Changing an antibody Fv against an HMA domain-containing protein

The target is an HMA domain-containing protein from Thermotogae.

Target sequence: MKKVIIIEGMTCDHCVMHVKKELEKLEGVKILSVEIGKAIIEGENLDDNLIKEAVDEAGYEVKEIKENDDEEHHMEHKHHQHEKHHHGHHNKKEGHSGNCCH

Starting Fv, with heavy (H:) and light (L:) chains each numbered sequentially: VH: QVQLQQSGGGLVQPGGSMKIFCAASGFKFSPYAYDWVRQSPEKGLEWVAEILSGSNGHETYYAESVKGRFTITRDDSKSRMSLQMNSLRAEDTGIYYCSGEIRRKSYWGQGTTVTVSS VL: DIQLTQTPLSLPVSLGDQASISCRSSQSFLNKRNSRFIHWYLQKPGQSPKLLIYKVSKRASGVPDRFSGSGSGTDFTLKISSVEAEDLGVYFCSQTFHPTTFGGGTKLEIK

Modelled complex:
């Protein structure tokens, strides 16, 4: 089962490291990606409360956890208007990548 | 029972290379991230590098002062991590500690002295 | 990077005194969750640093309750209510919000 985790309070690559470090401690988890504001993980019997606790331990807050157990038959369950922004980096010209880390 | 035991270190000329080691015992090594932190009279405690457990490979992070010169690696089958230090400078002199958070407790190795001097 | 400034650099005490050590951050931890990145270590002579207080105010395992931590924003404090001989050494604050940095240390020593 794949879970998309929307995370508040991440602003740069160091925030990404904190989230990865804590999510990797969850039993049976495979991290597919972590970027500023979003993590995608996969595993069986992933407990949303344990996910929230891991993100809290990293220093951030879970806004939403979306489940994607549909492989081919489903339509997108999209809802938001702006996710495709930049992943943070202290050197990017996109604006504010140096606020949190480096 | 949890222990981080360090080895390696010693005297090296500027521009030289050295590898130091941190071996774990008393716990399962693979799920945790590990750090190197160094200490000198001039700079105090200074974080050097970190290596994550990583299901997709072991991601690494470095302090700006050591990027391109130092390489942190781990061997989970041997419960050990290493720091390869190349192009050493006098400012790299210090006591190097390995460290990790195992089952929500902080553990540090005993320290390994690296001296970079002519 | 976040700089941590500790004061005082040296703190001479008599056994039984109260002690207070300040750590000031160059950037604010206004969000209470972000203050979870402030920690304190004690390094006794000849030993590696040992975690004393984590997440501002939580005592590490085995740390006596005479140690307490507090603070928010840019200002964080470690207090020892009654100093014992085993408390002597160098205290460091640290932050792990950005790449980890440490304060310069405060040496707690006998007058």

All structures and binding outcomes here are computed predictions, and none has been measured.

1. For this binder, H:p.Ser55Ala, H:p.Asn56Leu and L:p.Arg36Leu together are predicted to hinder binding. The CDR-H2 residues only graze the target beforehand, but L:Arg36 in CDR-L1 holds target Asp56 by a salt bridge and a backbone hydrogen bond. Leucine cannot replace those side-chain interactions, a possible cause, although the candidate yields no reliable pose to inspect. The starting design remains the incumbent.

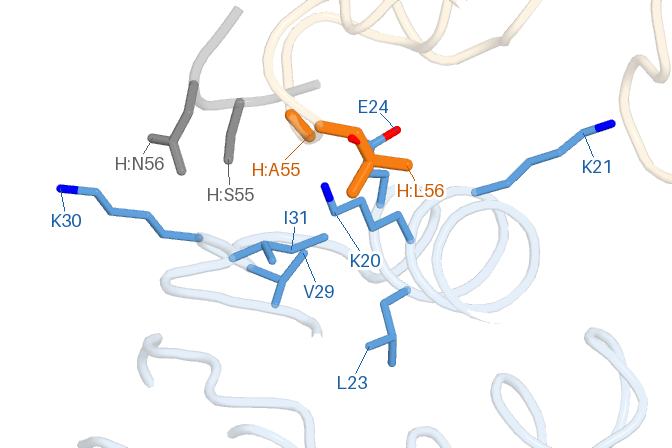
H:p.Asn56Leu and H:p.Ser55Ala on the earlier pose near target Glu24 and Ile31, with old side chains gray, new ones orange and target residues blue. In every panel, a dashed line is a polar contact in that particular model; the text goes by what most predictions agree on, which may be fewer bonds.

2. L:p.Pro99Phe likely makes the Fv a tighter binder than the incumbent. Proline in CDR-L3 packs against target His14, which phenylalanine only brushes, so local contact does not explain the gain. The binder repositions: H:Ser55 gains packing on target Glu24 and Val29 and a hydrogen bond to the Val29 backbone, while H:Glu59 and L:Phe37 lose some packing. The benefit may therefore be indirect. This candidate becomes the incumbent.

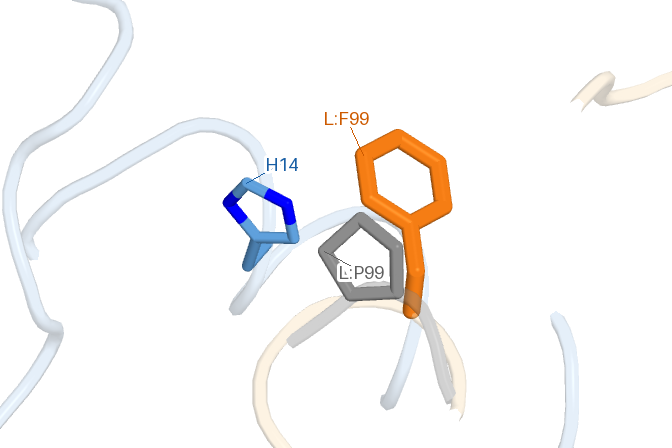
L:p.Pro99Phe beside target His14, with the old binder laid onto the new pose.

3. Predicted binding after H:p.Asn56Asp, L:p.Arg33Leu, L:p.Asn34Tyr and L:p.Arg36Ser is worse than the incumbent's. Both CDR-L1 arginines give up salt bridges to target Asp56, and the new tyrosine merely skims Gly9. H:Asn56, by now hydrogen-bonded to target Glu24 and the Lys20 backbone, becomes an aspartate with no lasting contact. Aspartate lacks the amide donor and may repel Glu24, but the losses cannot be separated.

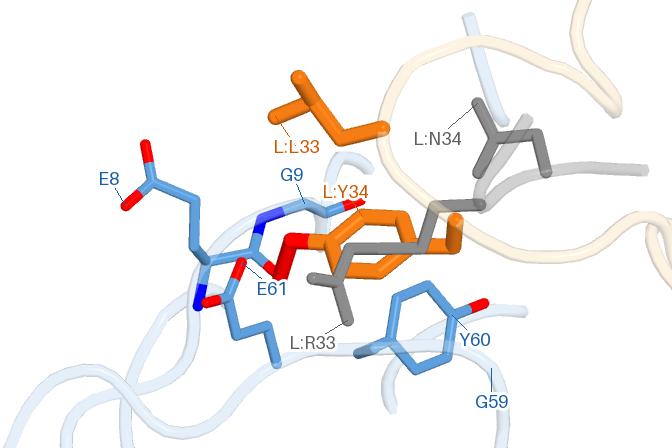
L:p.Arg33Leu and L:p.Asn34Tyr near target Glu8, Gly9 and Gly59.

4. Setting H:p.Pro31Arg, H:p.Ala33Ser and L:p.Ser35Val against the incumbent, the predicted advantage goes to the candidate. In CDR-H1, two residues that hardly reach target Glu24 become hydrogen-bond donors: H:Arg31 bonds to the Lys25 backbone and H:Ser33 to Glu24. L:35 stays out of steady contact. The new bonds plausibly supply the gain, though neither is tested alone. All three changes carry forward.

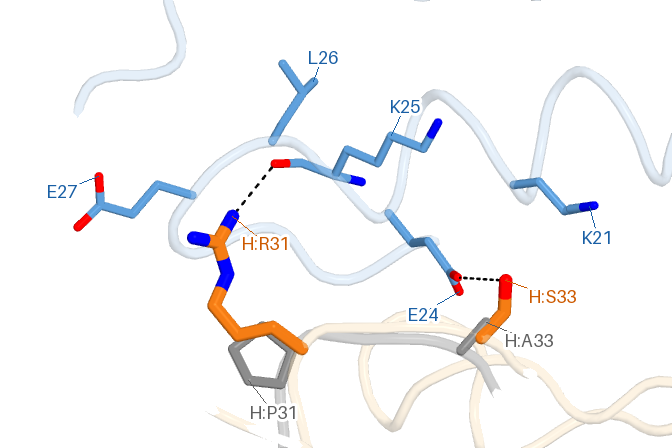
H:p.Pro31Arg and H:p.Ala33Ser beside target Glu24 and Lys25.

5. H:p.Leu52Met, H:p.Glu101Asp and L:p.Lys32Ala are predicted to hinder binding severely. Methionine still lies against target Lys20 and Lys21, the shorter acid in CDR-H3 still pairs with Lys25, and L:32 has no stable contact either way. The pose moves, however, breaking the bonds from H:Arg31 to the Lys25 backbone and from H:Ser55 to the Ile31 backbone. These indirect losses may be the cost.

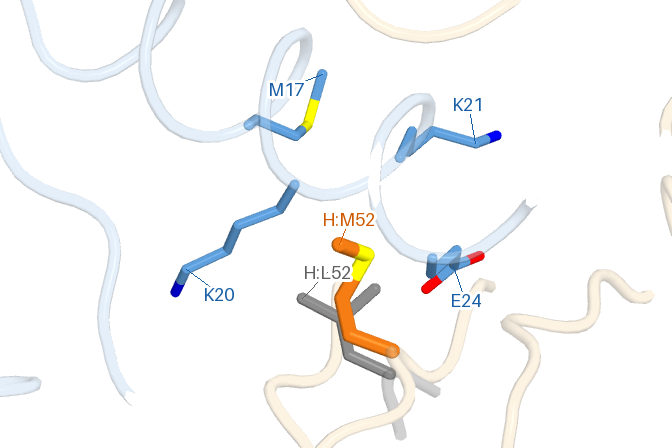
H:p.Leu52Met beside target Lys20 and Lys21.

6. H:p.Ser33Thr, H:p.Arg104Lys, L:p.Thr96Glu and L:p.His98Gln likely make the Fv a much looser binder. Threonine at H:33 packs on target Lys21 instead of bonding to Glu24, and glutamine at L:98 retains little of histidine's packing on His14. L:96 keeps its backbone bond to His18, while H:104 remains unengaged. As the pose shifts, H:Asn56 also leaves target Ile31, so several losses could contribute.

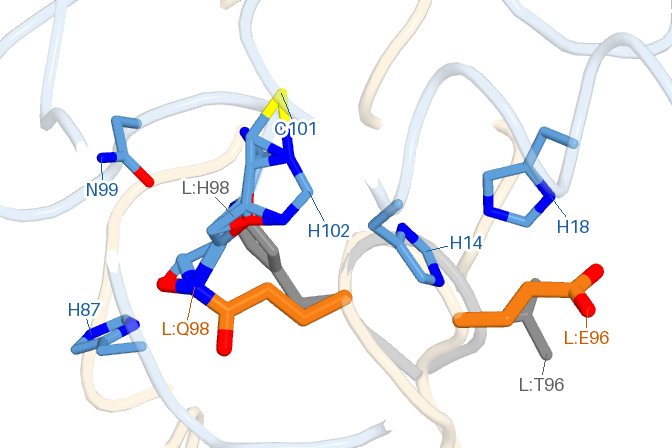
L:p.His98Gln and L:p.Thr96Glu near target His14 and His18.

7. Modelled binding after L:p.Arg33Tyr, L:p.Lys55Thr, L:p.Phe97Thr and L:p.Phe99Leu is far worse than the incumbent's. Tyrosine packs along target Gly59 to Glu61 but forfeits arginine's salt bridges to Asp56 and Glu61. Threonine at L:55 in CDR-L2 drops the bridge to Glu57. The new CDR-L3 residues preserve their contacts with His18 and His14, although L:His98 slips off His14. Removing positive charge opposite an acidic patch is a plausible explanation.

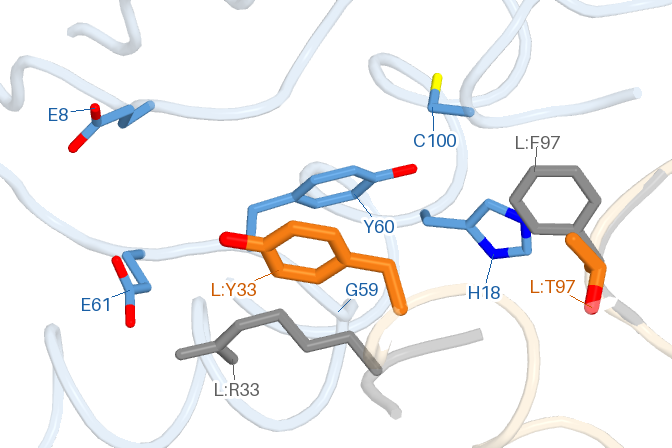
L:p.Arg33Tyr and L:p.Phe97Thr near target His18, Tyr60 and Glu61.

8. Comparing H:p.Asn56Asp, L:p.Arg33Glu, L:p.Arg36Asn and L:p.Phe97His with the incumbent, the prediction heavily favors the incumbent. No dependable pose emerges, so only the old contacts can guide us. The arginines pair with target Asp56, H:Asn56 bonds to Glu24, and L:Phe97 bonds to His18 through its backbone. Introducing acids opposite target acids probably replaces attraction with repulsion.

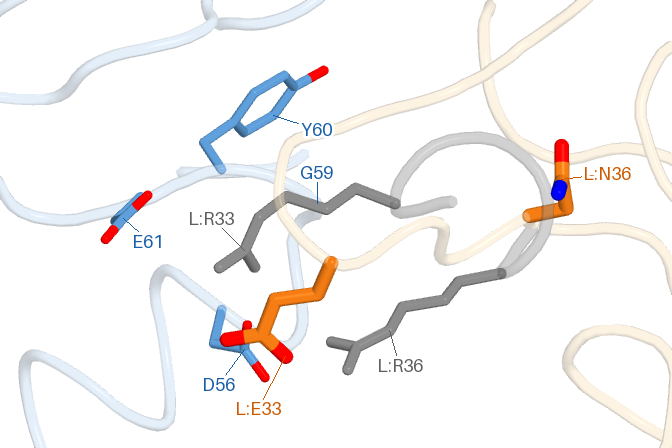
L:p.Arg33Glu and L:p.Arg36Asn on the earlier pose near target Asp56 and Glu61.

9. H:p.Leu52Met alone is predicted to hinder binding severely. Leucine in CDR-H2 rests on both target Lys20 and Lys21, whereas methionine keeps only Lys21. The pose shifts and H:Asn56 loses its packing on Ile31, though H:Ser55 picks some up. The longer, unbranched side chain may unsettle this version of the loop, but these modest differences hardly account for so large a drop.

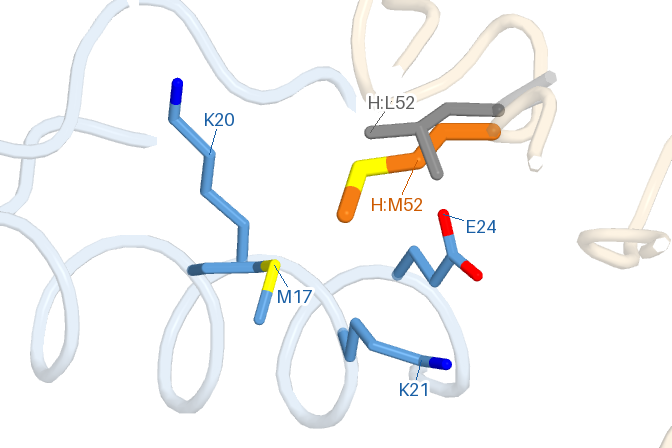
H:p.Leu52Met near target Met17, Lys20 and Lys21.

10. H:p.Ser55Lys, L:p.Lys55Arg and L:p.Phe99Asn likely make the Fv bind much more loosely. H:Lys55 reaches the backbones of target Glu24 and Leu26 but gives up serine's bonds to Val29 and Ile31. L:Arg55 bridges to Asp56 as well as Glu57, while L:Asn99 abandons His14. H:Arg31, H:Leu52 and H:Asn56 also lose contacts. New polar interactions apparently cannot compensate for a displaced interface.

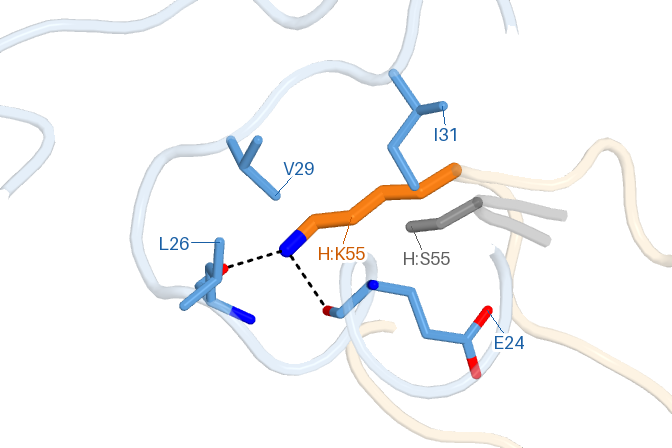
H:p.Ser55Lys among target Glu24, Leu26, Val29 and Ile31.

11. Expected binding after H:p.Leu52Met and H:p.Ser53Gly is worse than the incumbent's. Methionine keeps the packing on target Lys20 and Lys21. Glycine preserves the backbone bond to Glu24 but has no hydroxyl for the side-chain bond, and H:Asn56 again leaves Ile31. The drop is smaller than with methionine alone, so glycine cannot simply be blamed.

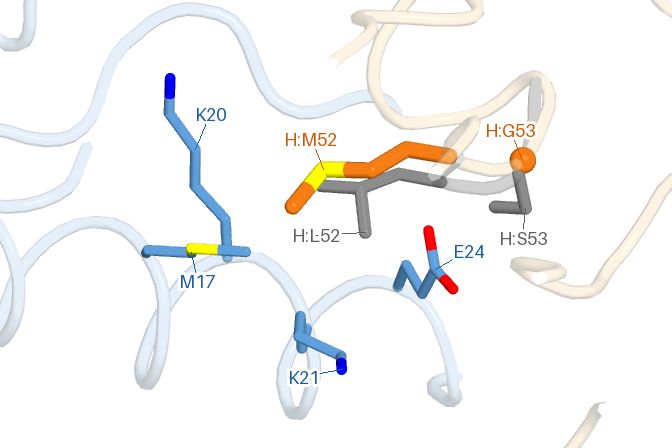
H:p.Leu52Met and H:p.Ser53Gly beside target Lys20, Lys21 and Glu24.

12. Weighing H:p.Ser55Ala, L:p.Phe97Ile, L:p.His98Ala and L:p.Thr100Gln against the incumbent, the predicted advantage lies with the candidate. H:Ala55 loses the hydroxyl's bond to target Val29 but retains its packing and the backbone pairing with Ile31. L:Ile97 keeps the His18 bond and adds packing on Cys101, L:Ala98 still touches His14, and L:100 remains unengaged. L:Phe99 now reaches Met17, suggesting that smaller neighbors let it settle closer. This set carries forward.

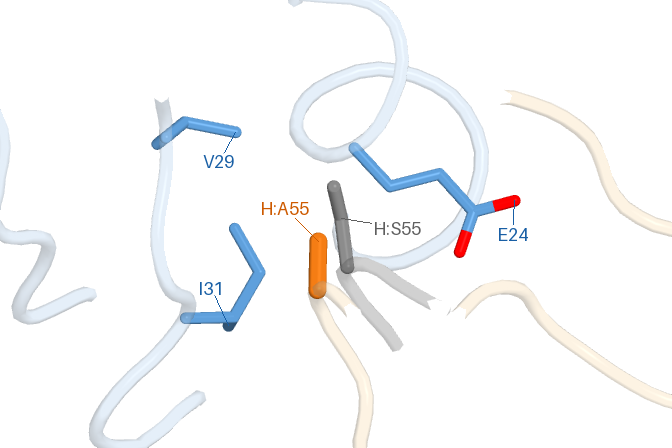
H:p.Ser55Ala beside target Glu24, Val29 and Ile31.

13. H:p.Gly57Asp and L:p.Arg33Met together are predicted to help binding. Aspartate gives a previously idle CDR-H2 position a salt bridge to target Lys30, and H:Gly54 gains a backbone bond there. L:Arg33 by now only packs on Gly59 and Tyr60, so methionine, which keeps Gly59, sacrifices no salt bridge at that position. Engaging Lys30 may outweigh a lost bridge between H:Arg104 and target Glu22. This candidate becomes the incumbent.

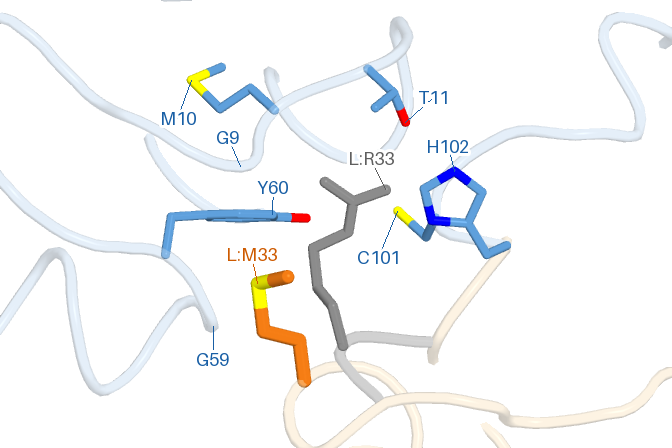
L:p.Arg33Met near target Gly59 and Tyr60.

14. H:p.Leu52Met likely leaves the Fv neither tighter nor looser than the incumbent, which stays. Leucine here contacts only target Lys21, and methionine adds Lys20. Unlike in candidates 5, 9 and 11, CDR-H2 loses no contact with Ile31. The loop may now be better anchored, and the same change evidently behaves differently in a different background.

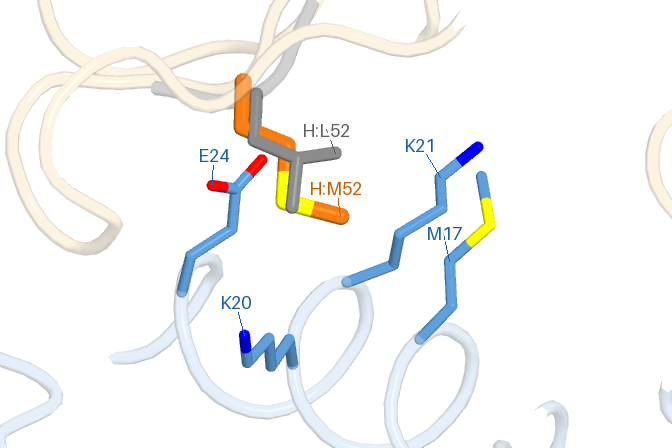
H:p.Leu52Met near target Lys20, Lys21 and Glu24.

15. Predicted binding after H:p.Ser33Gln is on par with the incumbent's. Glutamine maintains serine's hydrogen bond to target Glu24, and also packs on Lys21 and bonds to its backbone. The extra contacts bring no evident gain, perhaps because ordering a longer side chain has its own cost. Serine is retained.

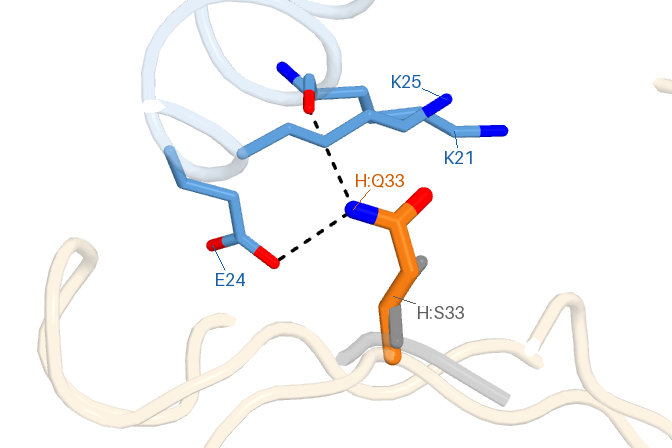
H:p.Ser33Gln beside target Lys21 and Glu24.

16. With H:p.Arg31Asn, H:p.Asp57Gly, L:p.Phe37Trp and L:p.Ala98Val set against the incumbent, the predicted advantage stays with the incumbent. The heavy-chain changes remove the bond to the target Lys25 backbone and the bridge to Lys30. Tryptophan adds His18 to its Ala58 packing and valine adds Cys100 to His14, but the pose shifts and L:Arg36 releases Asp56. Added bulk seems a poor trade for these polar anchors.

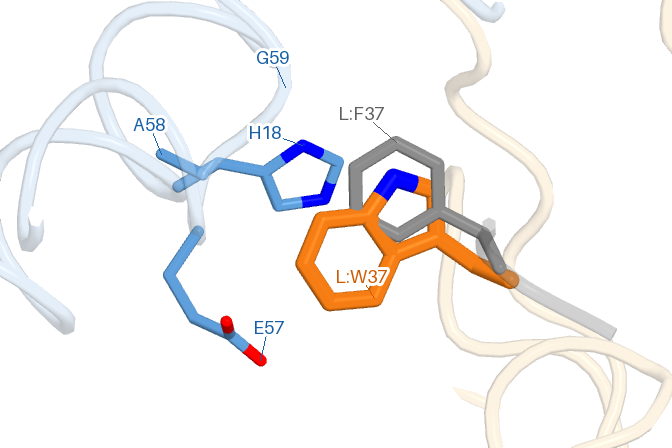
L:p.Phe37Trp near target His18 and Ala58.

17. H:p.Ser53Gly and H:p.Glu101Asp are predicted to hinder binding. Aspartate keeps the salt bridge to target Lys25, while glycine again loses the side-chain bond to Glu24. In the shifted pose H:Ser33 gains a backbone bond to Glu24, but H:Gly54 lets go of Lys30. A more flexible CDR-H2 or the shorter acid could be responsible.

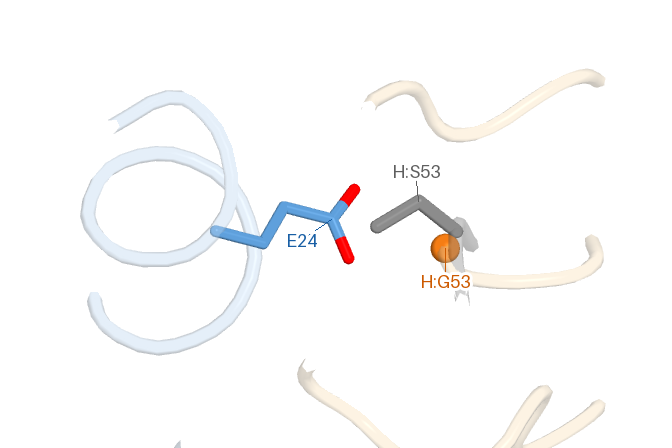
H:p.Ser53Gly beside target Glu24.

18. H:p.Ala55Leu, L:p.Ser28Asn and L:p.Asn31Ser likely make the Fv a far looser binder. The CDR-L1 changes remove only glancing contacts with target His102. Leucine keeps Glu24 but loses alanine's packing on Val29 and backbone pairing with Ile31, and neighboring residues lose Lys30 and Ile31. As with lysine in candidate 10, a large side chain at H:55 seems to push the loop off the target strand.

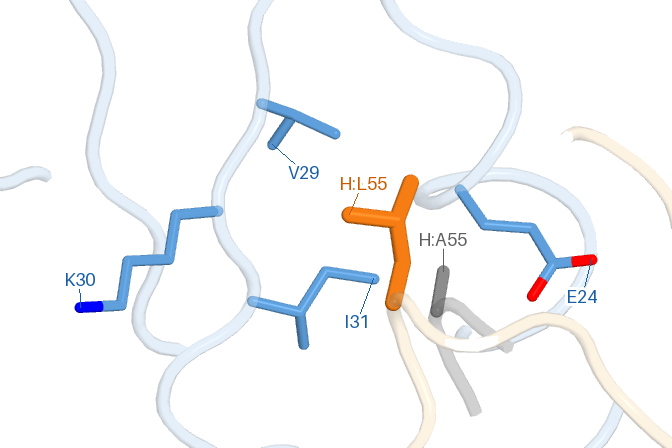
H:p.Ala55Leu near target Glu24, Val29, Lys30 and Ile31.

The best design overall is candidate 13, which accumulates the changes of candidates 2, 4, 12 and 13. It has a confidently modelled interface and is predicted to bind far better than the start.

Final sequence: VH: QVQLQQSGGGLVQPGGSMKIFCAASGFKFSRYSYDWVRQSPEKGLEWVAEILSGANDHETYYAESVKGRFTITRDDSKSRMSLQMNSLRAEDTGIYYCSGEIRRKSYWGQGTTVTVSS VL: DIQLTQTPLSLPVSLGDQASISCRSSQSFLNKMNVRFIHWYLQKPGQSPKLLIYKVSKRASGVPDRFSGSGSGTDFTLKISSVEAEDLGVYFCSQTIAFQTFGGGTKLEIK

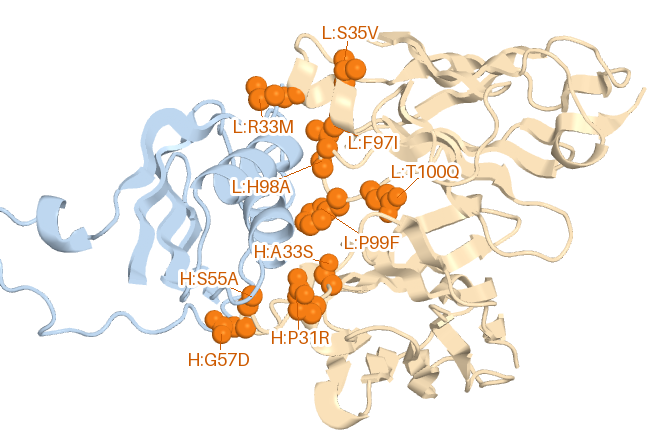
The final complex, with the target pale blue, the binder pale orange and side chains that differ from the start as orange spheres.

The predictions favor a heavy chain that grips the target helix from Met17 to Lys25 and the strand at Lys30 and Ile31. Target Glu24 suits hydrogen-bond donors at H:33, H:53 and H:56, and the Lys25 backbone accepts a bond from H:Arg31. Target Lys20, Lys21, Lys25 and Lys30 suit acids at H:59, H:50, H:101 and H:57, respectively. H:55 is best kept small, with leucine the safer choice at H:52.

On the light chain, the predictions favor L:Arg36 and L:Lys55 opposite target Asp56 and Glu57, with nonpolar packing from L:Met33 and L:Phe37 on Gly59 and Ala58. CDR-L3 holds His18 through its backbone at L:96 and L:97, while L:Ile97, L:Ala98 and L:Phe99 provide hydrophobic contact with Cys101, His14 and Met17.

The predictions discourage bulk at H:55, glycine at H:53, acids facing target Glu24 or Asp56, and removal of the charge at L:36 or L:55. Most of these preferences come from combined changes, so they are less certain for any single residue.